User: The target is a bacterial CBM6 domain-containing protein, possibly just one domain of it, and the binder is a 65-residue minibinder.

Target sequence: MFELGDGGIGVMPDPSDNPDNHHRPHHDAGTRISFELANVGDAGGNARVGVEVDGNFVEEWSSDFLNPGDPAVAGFVRLGRLGEGSHNVLIFVNPGSGSRDHTENTFDVV

Starting binder: DLNRKVVLFVLAISREDPKVTYPISMIVRPRKLKKGIPIAIRFLKLGYPDFDEDKVDLKIWTEPL

The predicted pose of the binder on its target:
């Protein structure tokens, strides 16, 4: 069973696509999200996290193998360049050991 | 606004070269801001290979969602 961290989703300009060094999400830069994940179940395994932006599936992130009780790991997913305005990102853990967890955040791109 | 979330911004600025910065933002409830800051720093540490939390100055602020 995998669980998302209580810190929700971090949103940042993608360091690999931020030539003007913007300090917040910007239409002239890529956007990258971050999240934490932990194995809180009884068995080891690989976590799979689906990512949706504005209601559209964009990527599935996969963890390395995680033992129960391992320290939480961070995941990073590139969303690409997004237009100016408000966007919603939703992430969800695909059930492994019977767990379903999800979180979402709304953020502005300037 | 009853349970308004805010955007927590953390901008780390290298003391060695102030043109080098490490930005992140997160959506948090105001009562979770204290816990959100260490999480944001952890995301910077994991997300930027050259980030050294001991060699940066932090600018931290919030904005309305």
């Amino acid at each position: 069973m995998f669980e998302l961290g209580d810190g929700g989703i971090g949103v940042m300009p993608d360091p690999s696509d931020n030539p003007d060094n913007h300090h917040r999400p910007h239409h002239d830069a890529g956007t990258r999200i971050s999240f934490e994940l932990a194995n809180v179940g009884d068995a080891g395994g690989n976590a799979r996290v689906g990512v949706e932006v504005d209601g559209n599936f964009v990527e599935e992130w996969s963890s390395d193998f995680l033992n129960p009780g391992d320290p939480a790991v961070a995941g990073f997913v590139r969303l690409g360049r997004l237009g100016e305005g408000s966007h919603n990102v939703l992430i969800f853990v695909n059930p492994g050991s019977g767990s379903r967890d999800h979180t979402e955040n709304t953020f502005d791109v300037v | 606004d009853l349970n308004r979330k805010v955007v927590l911004f953390v901008l780390a600025i290298s003391r060695e070269d102030p043109k080098v910065t490490y930005p992140i933002s997160m959506i948090v409830r105001p009562r979770k801001l204290k816990k959100g800051i260490p999480i944001a720093i952890r995301f910077l540490k994991l997300g930027y290979p050259d980030f050294d939390e001991d060699k940066v100055d932090l600018k931290i602020w919030t904005e309305p969602l």

What is the site like?

Expert: It combines target strands, including Gly10 to Pro13, Ser34 to Glu36 and Asn105 to Phe107, with loops around Asp6 and His23. Every structure and effect here is predicted, and none rests on measured binding.

User: What do Pro23Glu, Ser25Trp, Arg42Glu and Phe43Arg do to the binder?

Expert: The mutant ranks lower than the start. The first two mutations sit in binder strand 2, the others in its helix. Neither design docks convincingly, so contacts offer no explanation.

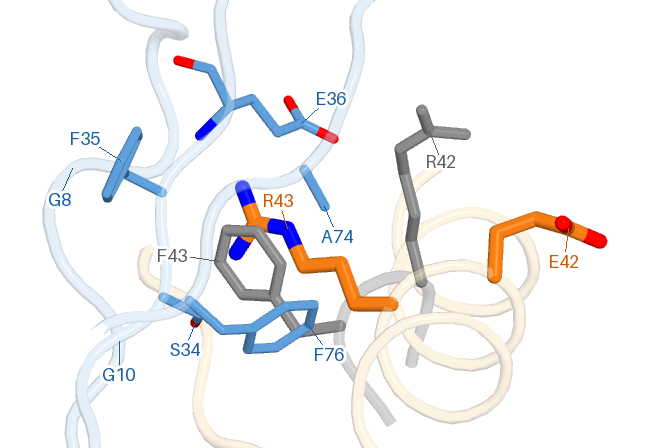
Phe43Arg and Arg42Glu near target Phe35, Glu36 and Ala74, with old side chains gray, new ones orange and target residues blue. Each close-up shows one of several predicted models, with close polar atoms joined by dashes; the text goes by what most predictions agree on, which may be fewer bonds.

User: And Ile24Arg?

Expert: It is predicted to be deleterious. A charge replaces a hydrophobic side chain in strand 2, and the binder's placement remains uncertain.

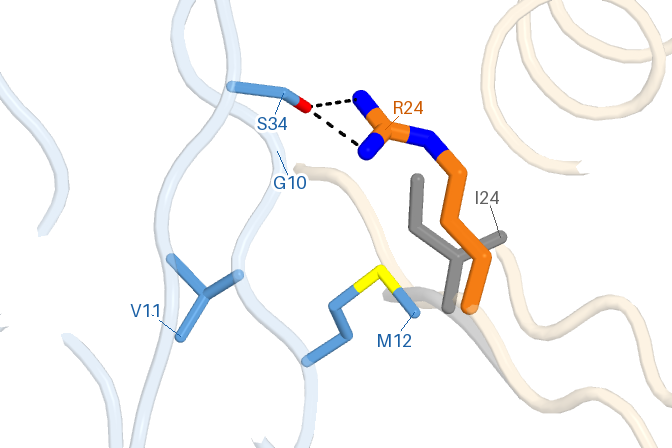
Ile24Arg with target Gly10, Val11, Met12 and Ser34.

User: What about Gly47Ile?

Expert: This underperforms the start in silico. It adds a branched side chain to the helix, again without a reliable pose to interpret.

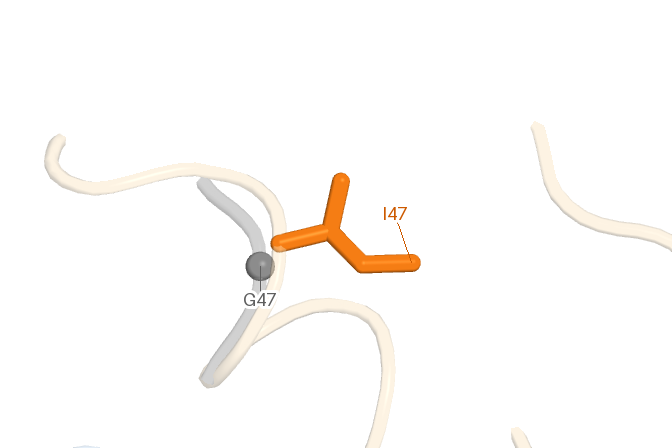
Gly47Ile, with the old binder overlaid on the new pose and no target residue close enough to draw.

User: Pro23Ile, Phe43Tyr, Gly47Lys and Glu63Leu together?

Expert: The mutant ranks lower. These changes span strand 2, the helix and strand 3, yet no clear binding mode emerges. The start remains the running best.

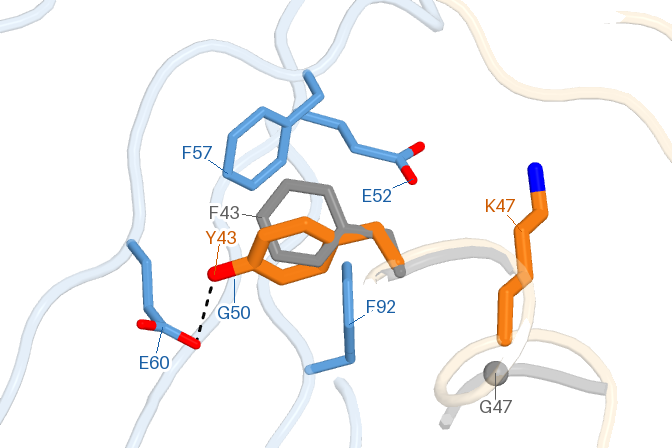
Phe43Tyr and Gly47Lys, with the old binder overlaid on the new pose, near target Glu52, Phe57 and Glu60.

User: How does Leu46Ile fare?

Expert: Predicted affinity increases sharply, making this the running best. The binder now has a defined pose, with helix residue Ile46 against target Ala74 and Phe76. Branching nearer the backbone may suit that hydrophobic patch.

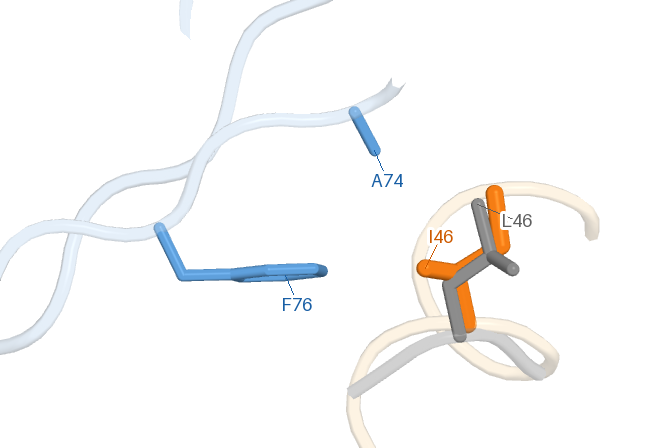
Leu46Ile with target Ala74 and Phe76.

User: Glu63Asn on that background?

Expert: It ranks far lower. Glu63, in binder strand 3, forms a salt bridge with target Arg24. Neutral asparagine cannot supply that charge, and the pose becomes uncertain, suggesting the pair helps anchor the binder.

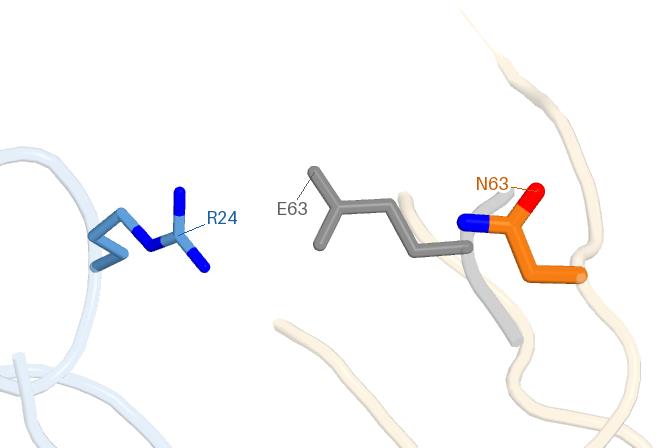
Glu63Asn with target Arg24.

User: And Val7Arg?

Expert: This greatly outperforms the running best in silico and replaces it. Val7, in strand 1, has no lasting target contact, whereas the long arginine hydrogen-bonds to target Asn105 and the Thr106 backbone, probably explaining the gain. Other contacts shift too: binder Phe9 moves from target Arg24 to His23, and binder Lys32 pairs with target Asp6.

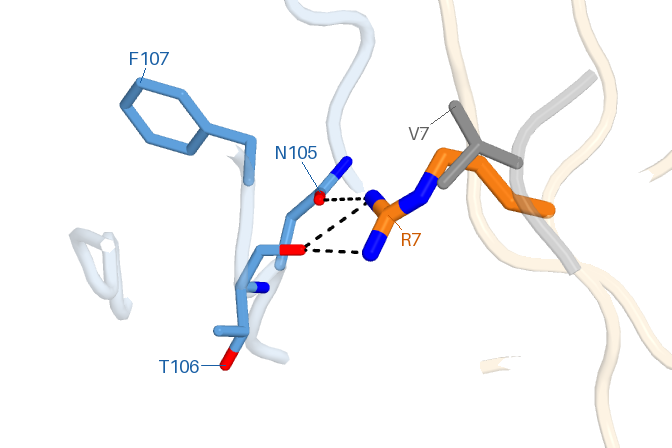
Val7Arg with target Asn105, Thr106 and Phe107.

User: What about Phe9Leu, Pro23Glu, Leu44Lys and Tyr48Trp?

Expert: Predicted affinity decreases steeply, and the binder no longer docks reliably. In the running best, Phe9 and Pro23 rest against the target's His23 loop, Leu44 grazes target Met12, and Tyr48 contacts target Met12, Pro13 and Arg32. Disturbing any of these could be responsible.

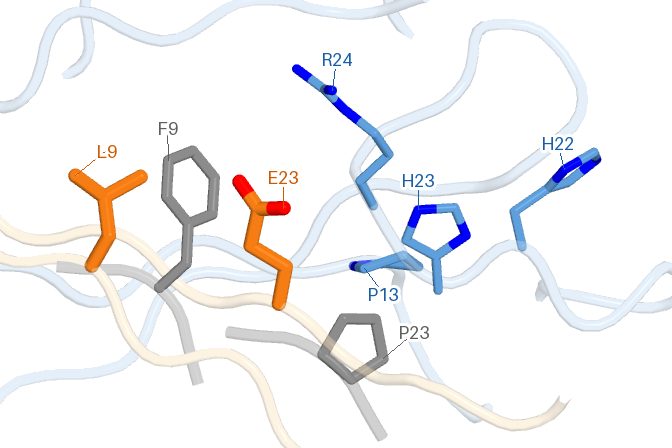
Pro23Glu and Phe9Leu with target Pro13, His22, His23 and Arg24.

User: Ile39Pro, Arg42Met, Phe43Tyr and Trp61Gly?

Expert: The set is predicted to be deleterious. Tyr43 adds hydrogen bonds to the target backbone at Gly8 and Glu36, but Met42 gives up the salt bridge to target Glu36, Pro39 loses target Asp6, and Gly61 loses target His23. Proline may also strain the helix.

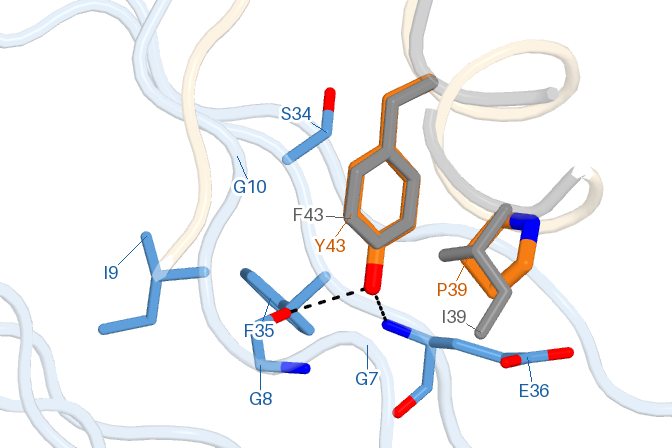
Phe43Tyr and Ile39Pro with target Gly7, Gly8, Phe35 and Glu36.

User: What does Ile39Arg do alone?

Expert: It ranks much lower. Arginine keeps isoleucine's packing against target Asp6 and Gly7 and adds a salt bridge to target Glu36. However, binder Arg42 already pairs with that glutamate in the running best, so the two charges may compete. Binder Tyr48 also loses its hydrogen bond to the target's Pro13 backbone.

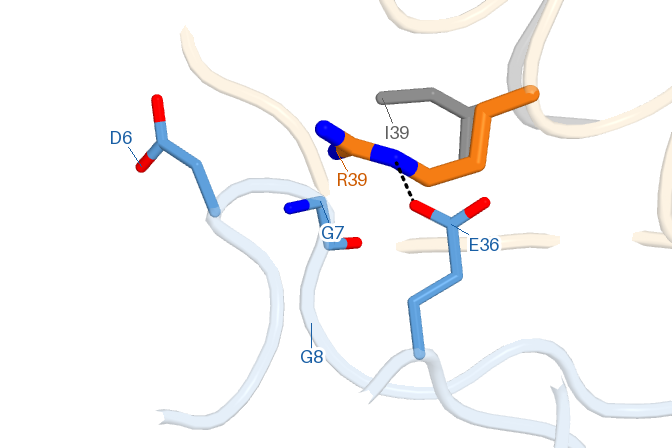
Ile39Arg with target Asp6, Gly7, Gly8 and Glu36.

User: How about Phe9Gln, Arg42Leu, Phe43Tyr and Tyr48Phe?

Expert: The mutant underperforms badly in silico. Gln9 leaves target His23 and only brushes Arg24, Leu42 trades the salt bridge for contact with target Ala74, and Phe48 lacks the hydroxyl that can bond to target Pro13. Tyr43's new backbone hydrogen bonds apparently cannot compensate.

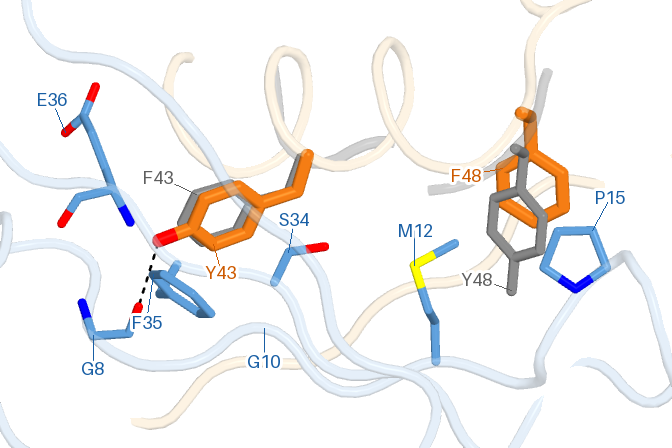
Phe43Tyr and Tyr48Phe with target Gly8, Met12, Pro15 and Glu36.

User: Arg7His, Phe9Ile, Ile39Arg and Arg42Leu?

Expert: Together they are predicted to be strongly deleterious, and the pose becomes unreliable. Histidine may be too short for Arg7's bonds to target Asn105 and Thr106, but Phe9's ring and Arg42's salt bridge vanish too, so the cause is unresolved.

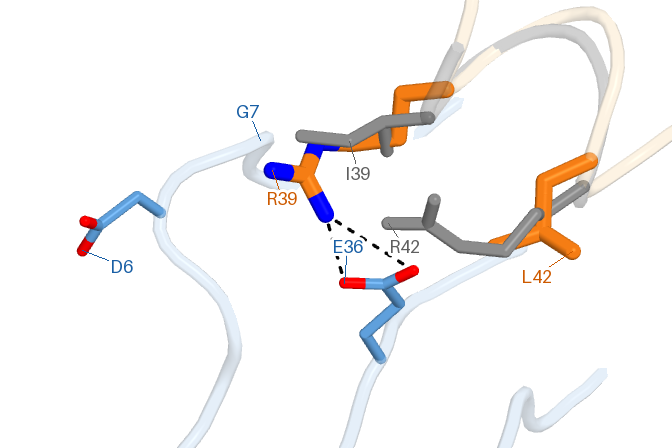
Ile39Arg and Arg42Leu with target Asp6, Gly7 and Glu36.

User: And Phe9Leu, Pro23Asp, Arg42Trp and Ile46Met?

Expert: This ranks far lower. Trp42 spreads over target Glu36 and Ala72 to Ala74, and Asp23 shifts from target Pro13 and His22 toward Arg24. Meanwhile, Leu9 loses steady contact, Met46 keeps only target Phe76, and binder Arg7 releases target Asn105. These losses plausibly dominate.

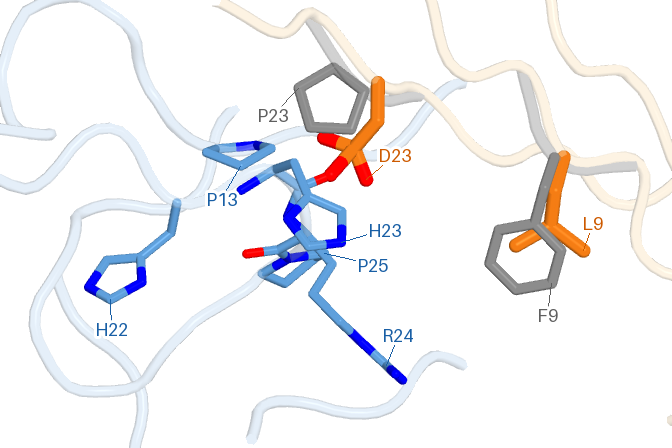
Pro23Asp and Phe9Leu with target Pro13, His22, His23 and Arg24.

User: What about Lys34Ala, Ile39Arg, Arg42Trp and Ile46Lys?

Expert: Predicted affinity increases, and all four carry into the running best. Arg39 forms salt bridges with target Asp6 and Glu36, while Trp42 covers target Glu36 and Ala72 to Ala74. Lys46 keeps the packing on target Ala74 and Phe76, presumably through its hydrocarbon stem. Binder position 34 makes no steady contact either way.

Arg39 may fit now because Arg42 no longer competes and the rest of the interface holds, though no mutation here can be credited alone.

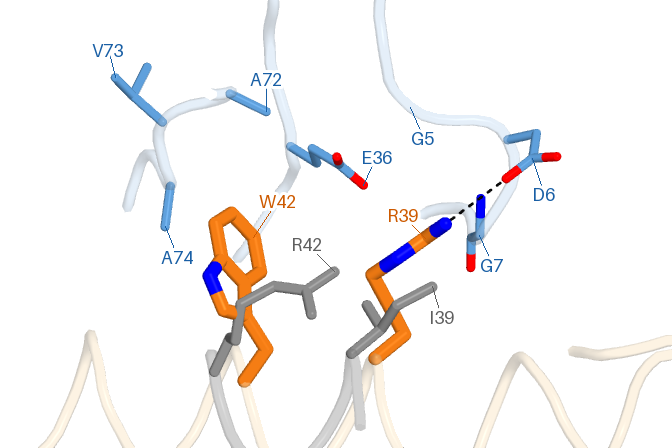
Ile39Arg and Arg42Trp with target Asp6, Glu36, Ala72, Val73 and Ala74.

User: Ile27Arg, Arg39Asn, Trp42Glu and Tyr48Phe?

Expert: The mutant ranks lower. Asn39 loses the salt bridges and merely skims target Gly7, while Glu42 abandons tryptophan's patch, perhaps repelled by target Glu36. These look like the likelier causes, since Arg27 still touches target Asn105 and Phe48 retains target Met12 and Pro15.

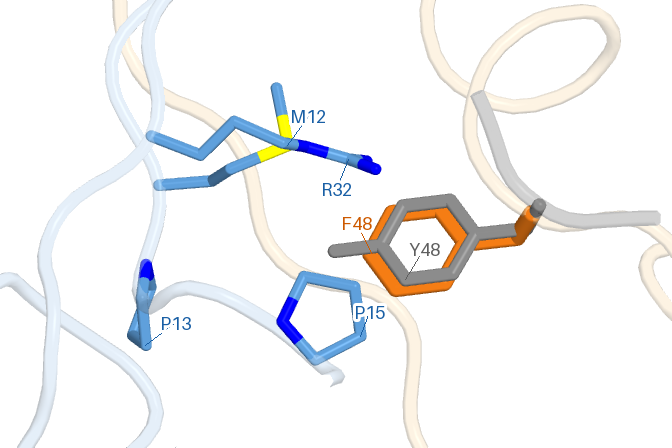
Tyr48Phe with target Met12, Pro13, Pro15 and Arg32.

User: And Gly47Ala?

Expert: It underperforms the running best in silico. Alanine keeps glycine's backbone hydrogen bond to target Arg32 and adds packing on target Phe76, so the contacts do not explain the drop.

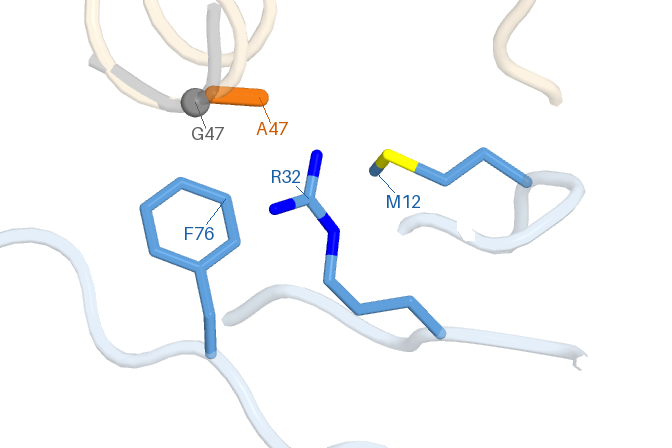
Gly47Ala with target Met12, Arg32 and Phe76.

User: Which design is best overall?

Expert: The one carrying Val7Arg, Lys34Ala, Ile39Arg, Arg42Trp and Leu46Lys, the last by way of isoleucine. It ranks far higher than the start, and its interface is confidently predicted.

Final binder: DLNRKVRLFVLAISREDPKVTYPISMIVRPRKLAKGIPRAIWFLKKGYPDFDEDKVDLKIWTEPL

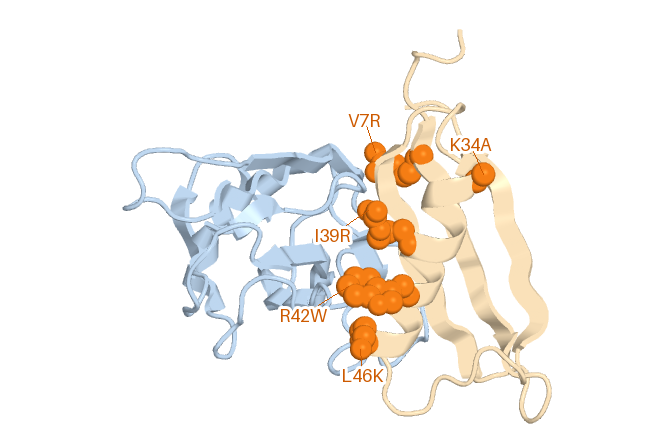
The final complex, with the target pale blue, the binder pale orange and side chains that differ from the start as orange spheres.

User: What does this target want from a binder?

Expert: The predictions favor a long hydrogen-bond donor, Arg7, reaching target Asn105 and Thr106, and an acid, Glu63, opposite target Arg24. Single mutations support both.

Along the helix, they favor Arg39 between target Asp6 and Glu36 when accompanied by aromatic Trp42, Phe43 over target Ser34 to Glu36, and isoleucine or lysine at 46 against target Ala74 and Phe76. Binder Ser25 pairs its backbone with target Val11, nonpolar Ile24 and aromatic Tyr48 meet target Met12, and Phe9 and Pro23 sit against the target's His23 loop.

They disfavor removing Glu63's charge, enlarging Gly47, or adding Arg39 while Arg42 remains. Every mutant replacing Phe9, Pro23 or Phe43 also ranks lower, though always alongside other mutations.